# Reading a Nanobody Interface Through Its Mutations

The target is a J domain-containing protein, or possibly one domain of it.

Target sequence: MNYYDILGVDENADSESIKKAYKKLAKKHHPDLNPENVKSSEEHFKKINEAYHVLIDDKEREKYDQFGSEYIPRKAPQWQATNVWTGTWDYIR

Starting nanobody, numbered sequentially rather than by an antibody scheme: QVQLVESGGGLVQAGGSLRLSCAASGSNVIFLSPGWYRQAPGKQRELVAVILPDGPTYYADSVEGRSTISSDNAKNTVYLQLSSLKPEDTAVYYCNAYALDPSNRGDLQKYWGQGTQVTVSS

Predicted complex (target, then binder):
Amino acid sequence: MNYYDILGVDENADSESIKKAYKKLAKKHHPDLNPENVKSSEEHFKKINEAYHVLIDDKEREKYDQFGSEYIPRKAPQWQATNVWTGTWDYIR
Amino acid sequence: QVQLVESGGGLVQAGGSLRLSCAASGSNVIFLSPGWYRQAPGKQRELVAVILPDGPTYYADSVEGRSTISSDNAKNTVYLQLSSLKPEDTAVYYCNAYALDPSNRGDLQKYWGQGTQVTVSS
Repeated sequence: MNYYDILGVDENADSESIKKAYKKLAKKHHPDLNPENVKSSEEHFKKINEAYHVLIDDKEREKYDQFGSEYIPRKAPQWQATNVWTGTWDYIR
Repeated sequence: QVQLVESGGGLVQAGGSLRLSCAASGSNVIFLSPGWYRQAPGKQRELVAVILPDGPTYYADSVEGRSTISSDNAKNTVYLQLSSLKPEDTAVYYCNAYALDPSNRGDLQKYWGQGTQVTVSS
């Protein structure tokens, strides 16, 4: 199951469609909002966040489309000024 | 290594306010969906507030209208503003967040702080 299947969007989906799908799934499967099914919810939550992180960033998505399941997501810089929430939160908002 | 550190707890009189802070640190991770839980003596740990990954905030019914969760991304810090405090709000408050490691197939794990004590006197 590829990242587009995980989010339930077309392979040609625009960023607005990807974000909308992500918002719906993130709320549905958020472990904090599903205390009776934490293990299952956490598994789904991990998969949707992996898919979203790649597909919402144009450069990462381009690499994913070229390499498919063999693509390893971009990692943060090694000197690590990335002690911030800024990546995912600012991007999502 | 990921670390969450709470601060701002203390003793406050009923009706008062407190602002709790949670500073996050870690290399090669993206933090998301920070939240606060609390645990009163003899009770189960309960959700207080969480910022969902798409931005909306969620609050437990027990604190709705009396709390605000927010973040300062430049400081890598999340806050919980508590107001109109009641003795029933006495608990250890725990910050939590998910950290996504993009280099390990987007490995996502939940992290917790050590907690900060809030005590509300009548």

All structures and outcomes described here are computed predictions, and none has been measured in an experiment.

## 1. Position 97

The first variant puts glutamine in place of Ala97, a CDR3 residue that rests against the target's Trp85. Given this mutation, the variant is expected to bind about as well as the starting design, which remains the current lead.

Gln97 finds no lasting partner, and the pose shifts. The binder's Asp54 gains a salt bridge to target Lys23, while its Ala24 leaves target Trp85. Such gains and losses may cancel.

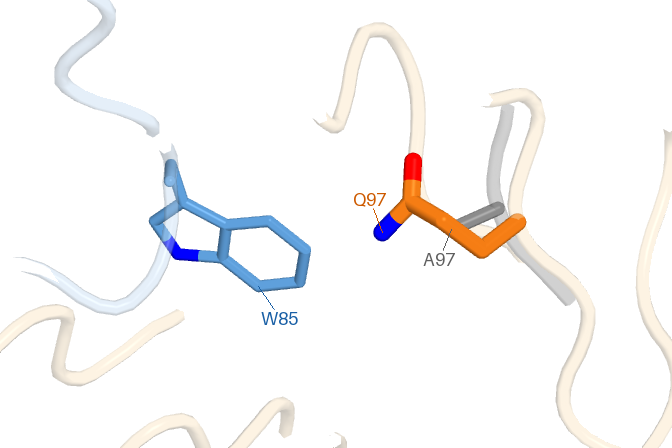
Glutamine (orange) in place of Ala97 (gray), with target Trp85 in blue. The close-ups each come from a single predicted structure, whose polar contacts are dashed; the description keeps to bonds found in a majority of the models.

## 2. Positions 53 and 54

CDR2 receives leucine in place of Pro53 and phenylalanine in place of Asp54. The proline sits against target Tyr22, Ala26 and Phe45, and the aspartate against target Lys23. In this variant, the predicted interaction is weakened.

Leu53 keeps target Tyr22 but trades Ala26 and Phe45 for Tyr52 and Gly87, while Phe54 spreads over target Lys19, Tyr22, Lys23 and Tyr52. Losing the proline's fit may outweigh the added surface, though neither mutation can be blamed alone.

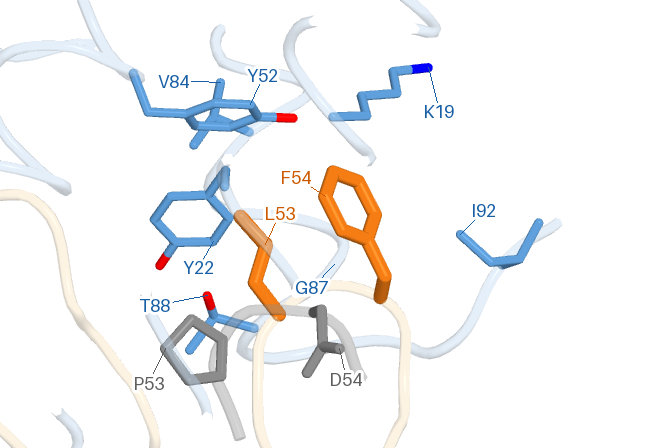
Leucine in place of Pro53 and phenylalanine in place of Asp54, with target Lys19, Tyr22, Tyr52 and Gly87.

## 3. Position 31

Next comes tryptophan in place of Phe31, a CDR1 residue lying against target Trp85. The binder is predicted to perform like the current lead, so phenylalanine stays.

The larger ring keeps that contact and reaches target Asn83, but binder Tyr98 stops packing against target Glu42. Extra aromatic surface here seems to offer little net benefit.

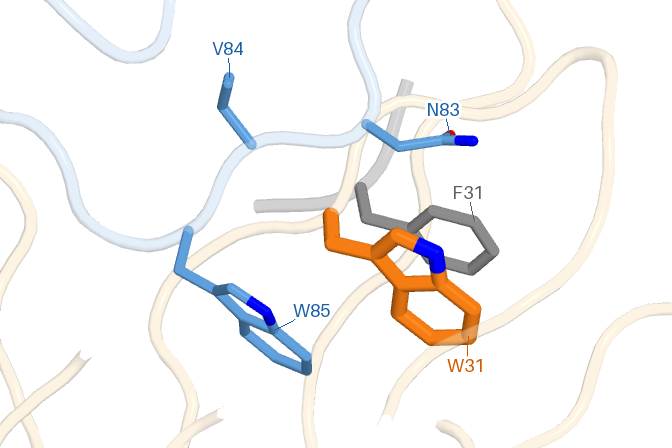
Tryptophan in place of Phe31, with target Asn83, Val84 and Trp85.

## 4. Position 98

In CDR3, Tyr98 lies against target Pro31, Glu42 and Phe45 and forms a hydrogen bond with the glutamate. Given threonine in place of Tyr98, the variant is expected to fall far short of the current lead in binding.

The complex cannot be modelled reliably, so there are no new contacts to read. A short, branched side chain probably cannot cover the surface that the ring spans.

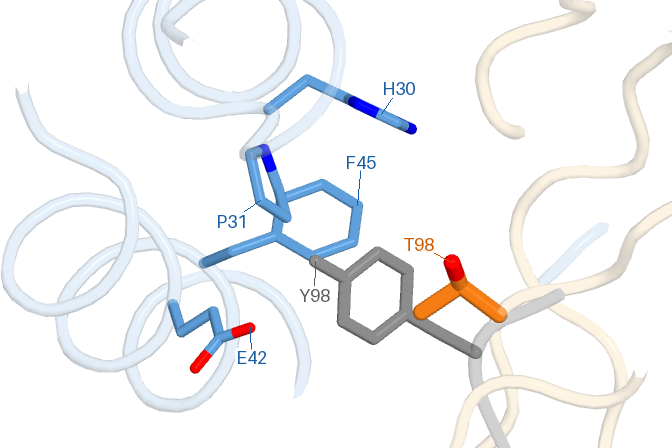
Threonine in place of Tyr98, with target His30, Pro31, Glu42 and Phe45.

## 5. Positions 53 and 102

This variant has isoleucine in place of Pro53, which touches target Tyr22, Ala26 and Phe45, and glutamate in place of CDR3's Pro102, which touches target His53 and Lys75. The modelled interaction is weakened.

The pose shifts, and Glu102 meets target Tyr91 instead. Ile53, like leucine before it, keeps target Tyr22 but leaves Ala26 and Phe45. The repetition suggests that proline's compact ring suits this patch, although a second mutation again clouds the comparison.

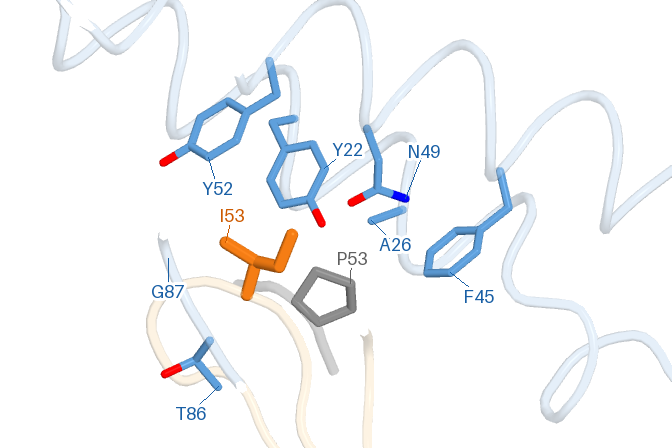
Isoleucine in place of Pro53, with target Tyr22, Ala26, Phe45, Asn49 and Tyr52.

## 6. Position 32

Here CDR1 carries serine in place of Leu32, whose side chain leans on target Asn49. The binder is predicted to underperform the current lead.

Ser32 touches target Trp89 instead. Small, polar serine buries less surface than leucine, which plausibly explains the loss.

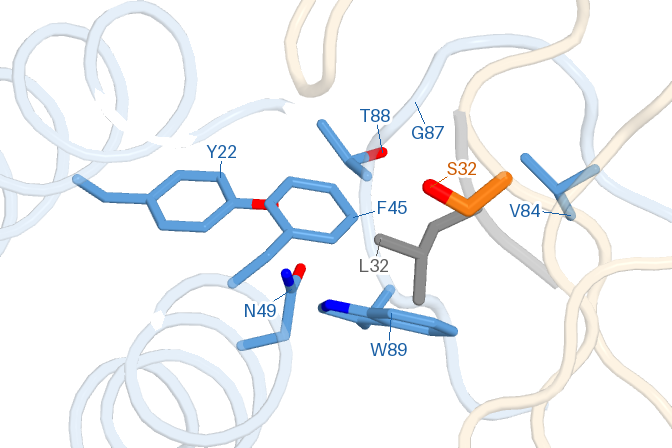
Serine in place of Leu32, with target Phe45, Asn49 and Trp89.

## 7. Position 27

Ser27 of CDR1 only grazes target Gln80. Given asparagine in place of Ser27, the variant is expected to match the current lead in binding, and the mutation is not kept.

Asn27 makes no persistent contact. Exchanging small polar residues at the rim of the interface apparently matters little.

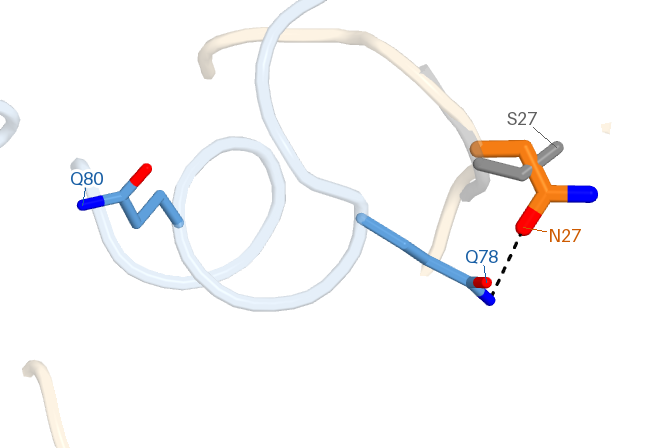
Asparagine in place of Ser27, with target Gln78 and Gln80.

## 8. Position 105

CDR3 now takes leucine in place of Arg105, which has only glancing contact with target Glu50 and Ser69. The predicted interaction is strengthened, and this variant becomes the current lead.

Leu105 settles against target Pro73, Arg74 and Lys75. Backbone hydrogen bonds form between it and target Pro73, and between binder Pro102 and target Lys75. Leucine is easier to bury than charged arginine and may let the two backbones approach each other. The gain comes even though binder Tyr98 loses its hydrogen bond to target Glu42.

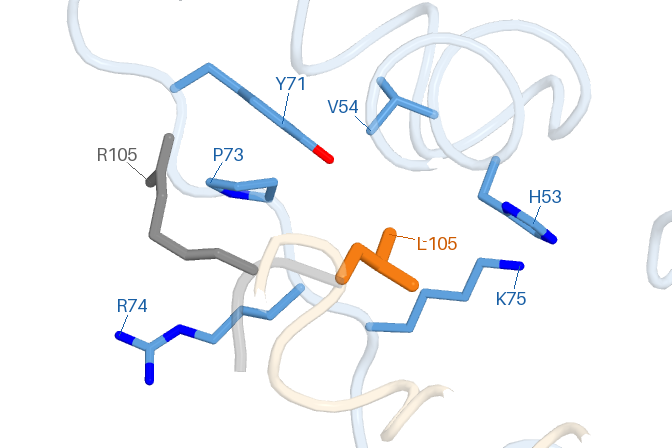
Leucine in place of Arg105, with the earlier binder overlaid on the new pose beside target Pro73, Arg74 and Lys75.

## 9. Position 103

In the same loop, this variant has tyrosine in place of Ser103, which just brushes target Arg74 and Lys75. The binder is predicted to perform like the current lead, so serine stays.

The ring lies against both target residues, but the two recently gained backbone hydrogen bonds disappear. Side-chain packing seems to come at the price of backbone pairing.

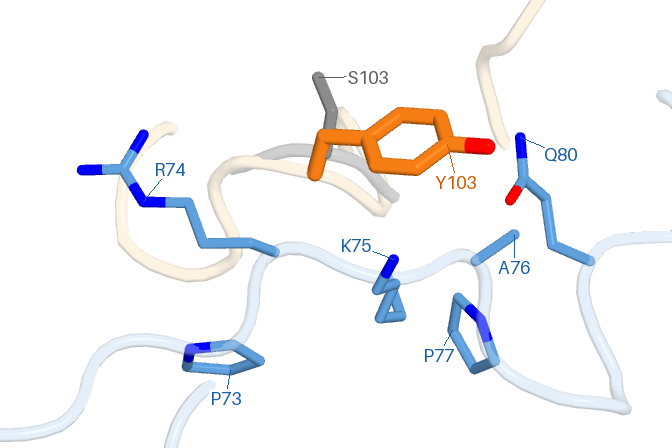
Tyrosine in place of Ser103, with target Pro73, Arg74 and Lys75.

## 10. Position 53

CDR2's Pro53 still rests on target Tyr22, Ala26 and Phe45. Given glycine in place of Pro53, the variant is expected to bind far less well than the current lead.

No dependable pose emerges. Glycine removes the nonpolar ring and frees a backbone that proline restrains, and either effect could contribute. With no accompanying mutation, the loss can be assigned to this position.

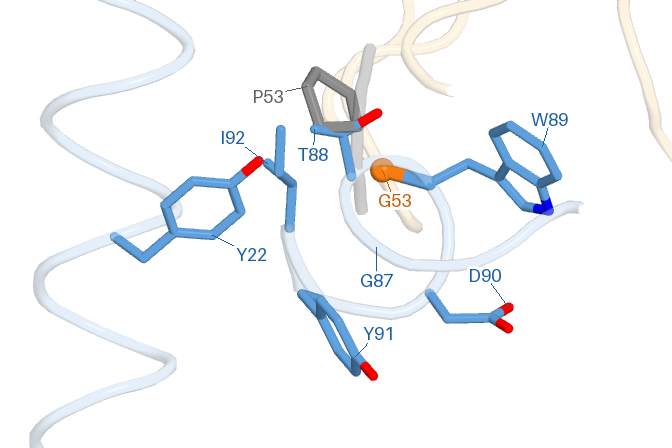
Glycine in place of Pro53, with target Tyr22 and Gly87 through Ile92.

## 11. Positions 30 and 102

This variant combines glutamate in place of Ile30 in CDR1 with arginine in place of Pro102 in CDR3. The isoleucine touches target Val84, and the proline shares a backbone hydrogen bond with target Lys75. The computed interaction is strengthened, and both mutations join Leu105 in the current lead.

Glu30 forms a salt bridge with target Lys75. Arg102 keeps the backbone bond, lies along target Lys75 and Gln78, and hydrogen-bonds to the backbone of target Ala76. It also brings positive charge close to that lysine, which the glutamate may offset. The mutations could cooperate, but neither is tested alone.

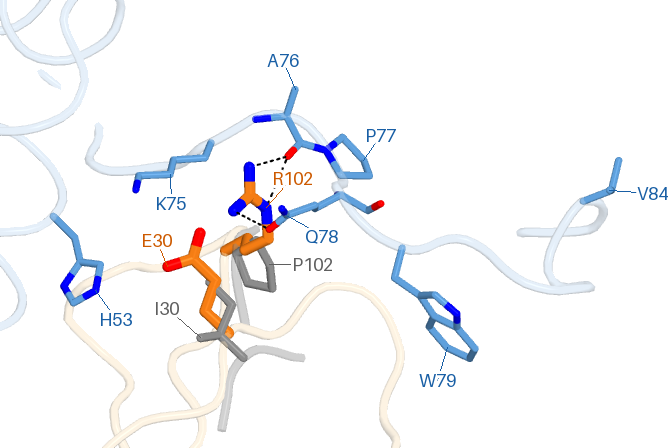
Arginine in place of Pro102 and glutamate in place of Ile30, with target Lys75, Ala76, Gln78 and Val84.

## 12. Positions 33 and 58

Consider lysine in place of Ser33 together with valine in place of Tyr58. The CDR1 serine hydrogen-bonds to target His30, and the CDR2 tyrosine covers target Leu33. The binder is predicted to underperform the current lead by a wide margin.

Its placement on the target is too uncertain to interpret. Lysine may crowd a site suited to serine, valine may be too short to reach the leucine, or both may apply.

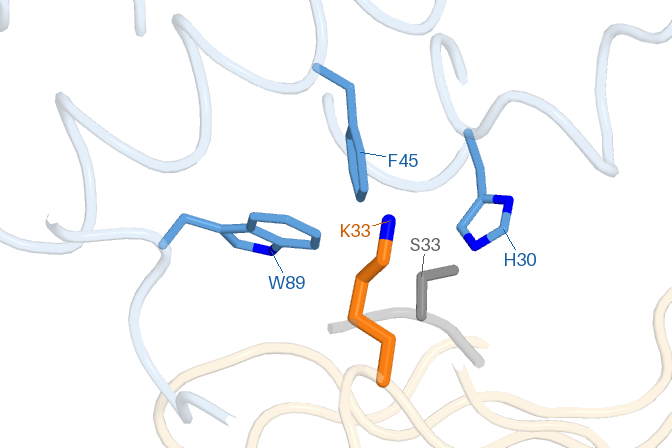
Lysine in place of Ser33, with target His30, Phe45 and Trp89.

## 13. Position 28

Asn28 of CDR1 makes only marginal contact with target Pro77 and Gln78. Given serine in place of Asn28, the variant is expected to fall short of the current lead in binding.

Ser28 has no stable target partner. The pose shifts, separating binder Leu32 from target Phe45 and binder Arg102 from target Gln78. Local contacts do not explain the result, so the effect may be indirect, perhaps through loop shape.

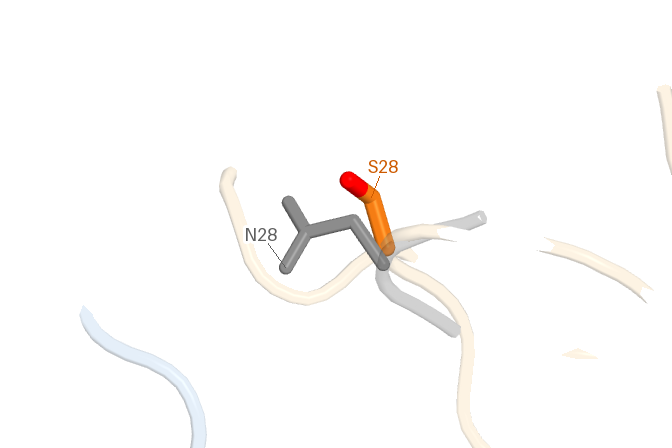
Serine in place of Asn28, with the earlier binder overlaid on the new pose.

## 14. Position 98

This variant puts phenylalanine in place of Tyr98, removing only the hydroxyl from the CDR3 ring that lies on target Pro31 and Phe45. The predicted interaction is weakened.

Phe98 keeps both partners, but the pose shifts and binder Arg102 leaves target Gln78. The hydrogen bond to target Glu42 is already absent from the current lead, so its loss cannot be the cause. The contacts leave the hydroxyl's role unexplained.

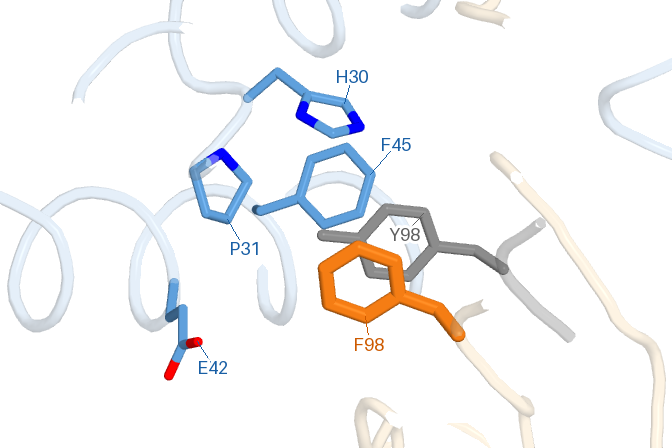
Phenylalanine in place of Tyr98, with target His30, Pro31, Glu42 and Phe45.

## 15. Position 54

CDR2 takes leucine in place of Asp54, which rests against target Lys23. The binder is predicted to outperform the current lead and replaces it.

In a shifted pose, Leu54 contacts target Lys19, Tyr22 and Lys23, and binder Pro56 also reaches Lys23. Lysine carries its charge at the end of a long hydrocarbon chain, so these lysines and the tyrosine likely offer leucine a nonpolar surface. Phenylalanine reaches the same residues in variant 2, where its bulk or the loss of binder Pro53 may mask any benefit.

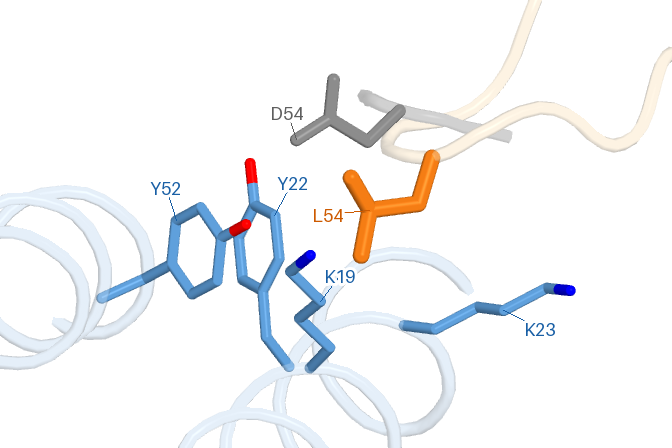
Leucine in place of Asp54, with target Lys19, Tyr22, Lys23 and Tyr52.

## 16. Position 34

Pro34 of CDR1 has no sustained target contact in the current lead. Given methionine in place of Pro34, the variant is expected to bind less well than that lead.

Met34 finds no partner either, yet the binder adopts a different pose. Direct contacts offer no explanation, but proline may help hold its neighbors Leu32 and Ser33 in position.

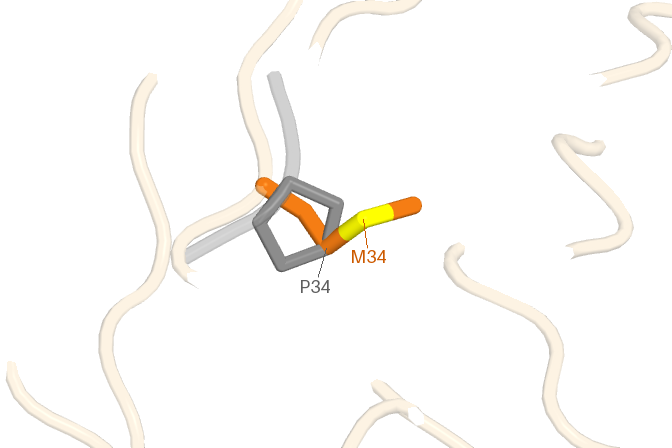
Methionine in place of the binder's Pro34.

## The resulting design

The best design overall is variant 15, which carries Glu30, Leu54, Arg102 and Leu105. It is predicted to bind far better than the starting nanobody, and its interface is modelled with confidence.

Final sequence: QVQLVESGGGLVQAGGSLRLSCAASGSNVEFLSPGWYRQAPGKQRELVAVILPLGPTYYADSVEGRSTISSDNAKNTVYLQLSSLKPEDTAVYYCNAYALDRSNLGDLQKYWGQGTQVTVSS

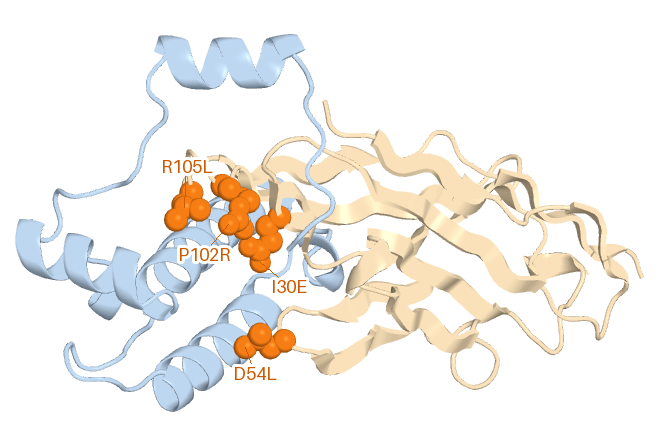
The final complex, with the target pale blue, the binder pale orange and the side chains that differ from the start as orange spheres.

## What this target wants from a binder

The predictions favor nonpolar coverage of the target's helices. Binder Pro53 fits against target Tyr22, Ala26 and Phe45, and binder Tyr98 against target Pro31 and Phe45. Every variant replacing either fares worse. Leucine is favored at binder position 32 against target Phe45, at 54 along target Lys19, Tyr22 and Lys23, and at 105 against target His53 and Pro73. The binder's Glu30 and Arg102 are favored as a pair, although their contacts with target Lys75 are not among those seen in the final interface.

Polar contacts accompany this packing: binder Ser33 hydrogen-bonds to target His30, while binder Tyr37 and Lys110 give target Asp32 a hydrogen bond and a salt bridge. Tyr37 and Lys110 are never varied, nor are the binder's contacting leucines at 47, 52, 100 and 108, so their importance is inferred from structure alone.

The predictions argue against shrinking binder residues 32, 53 or 98, and against pairing lysine at 33 with valine at 58. Larger aromatic residues at 31 or 103 bring no clear gain. They also favor keeping the binder's Asn28 and Pro34, where mutations alter the pose even though these residues make little direct contact with the target.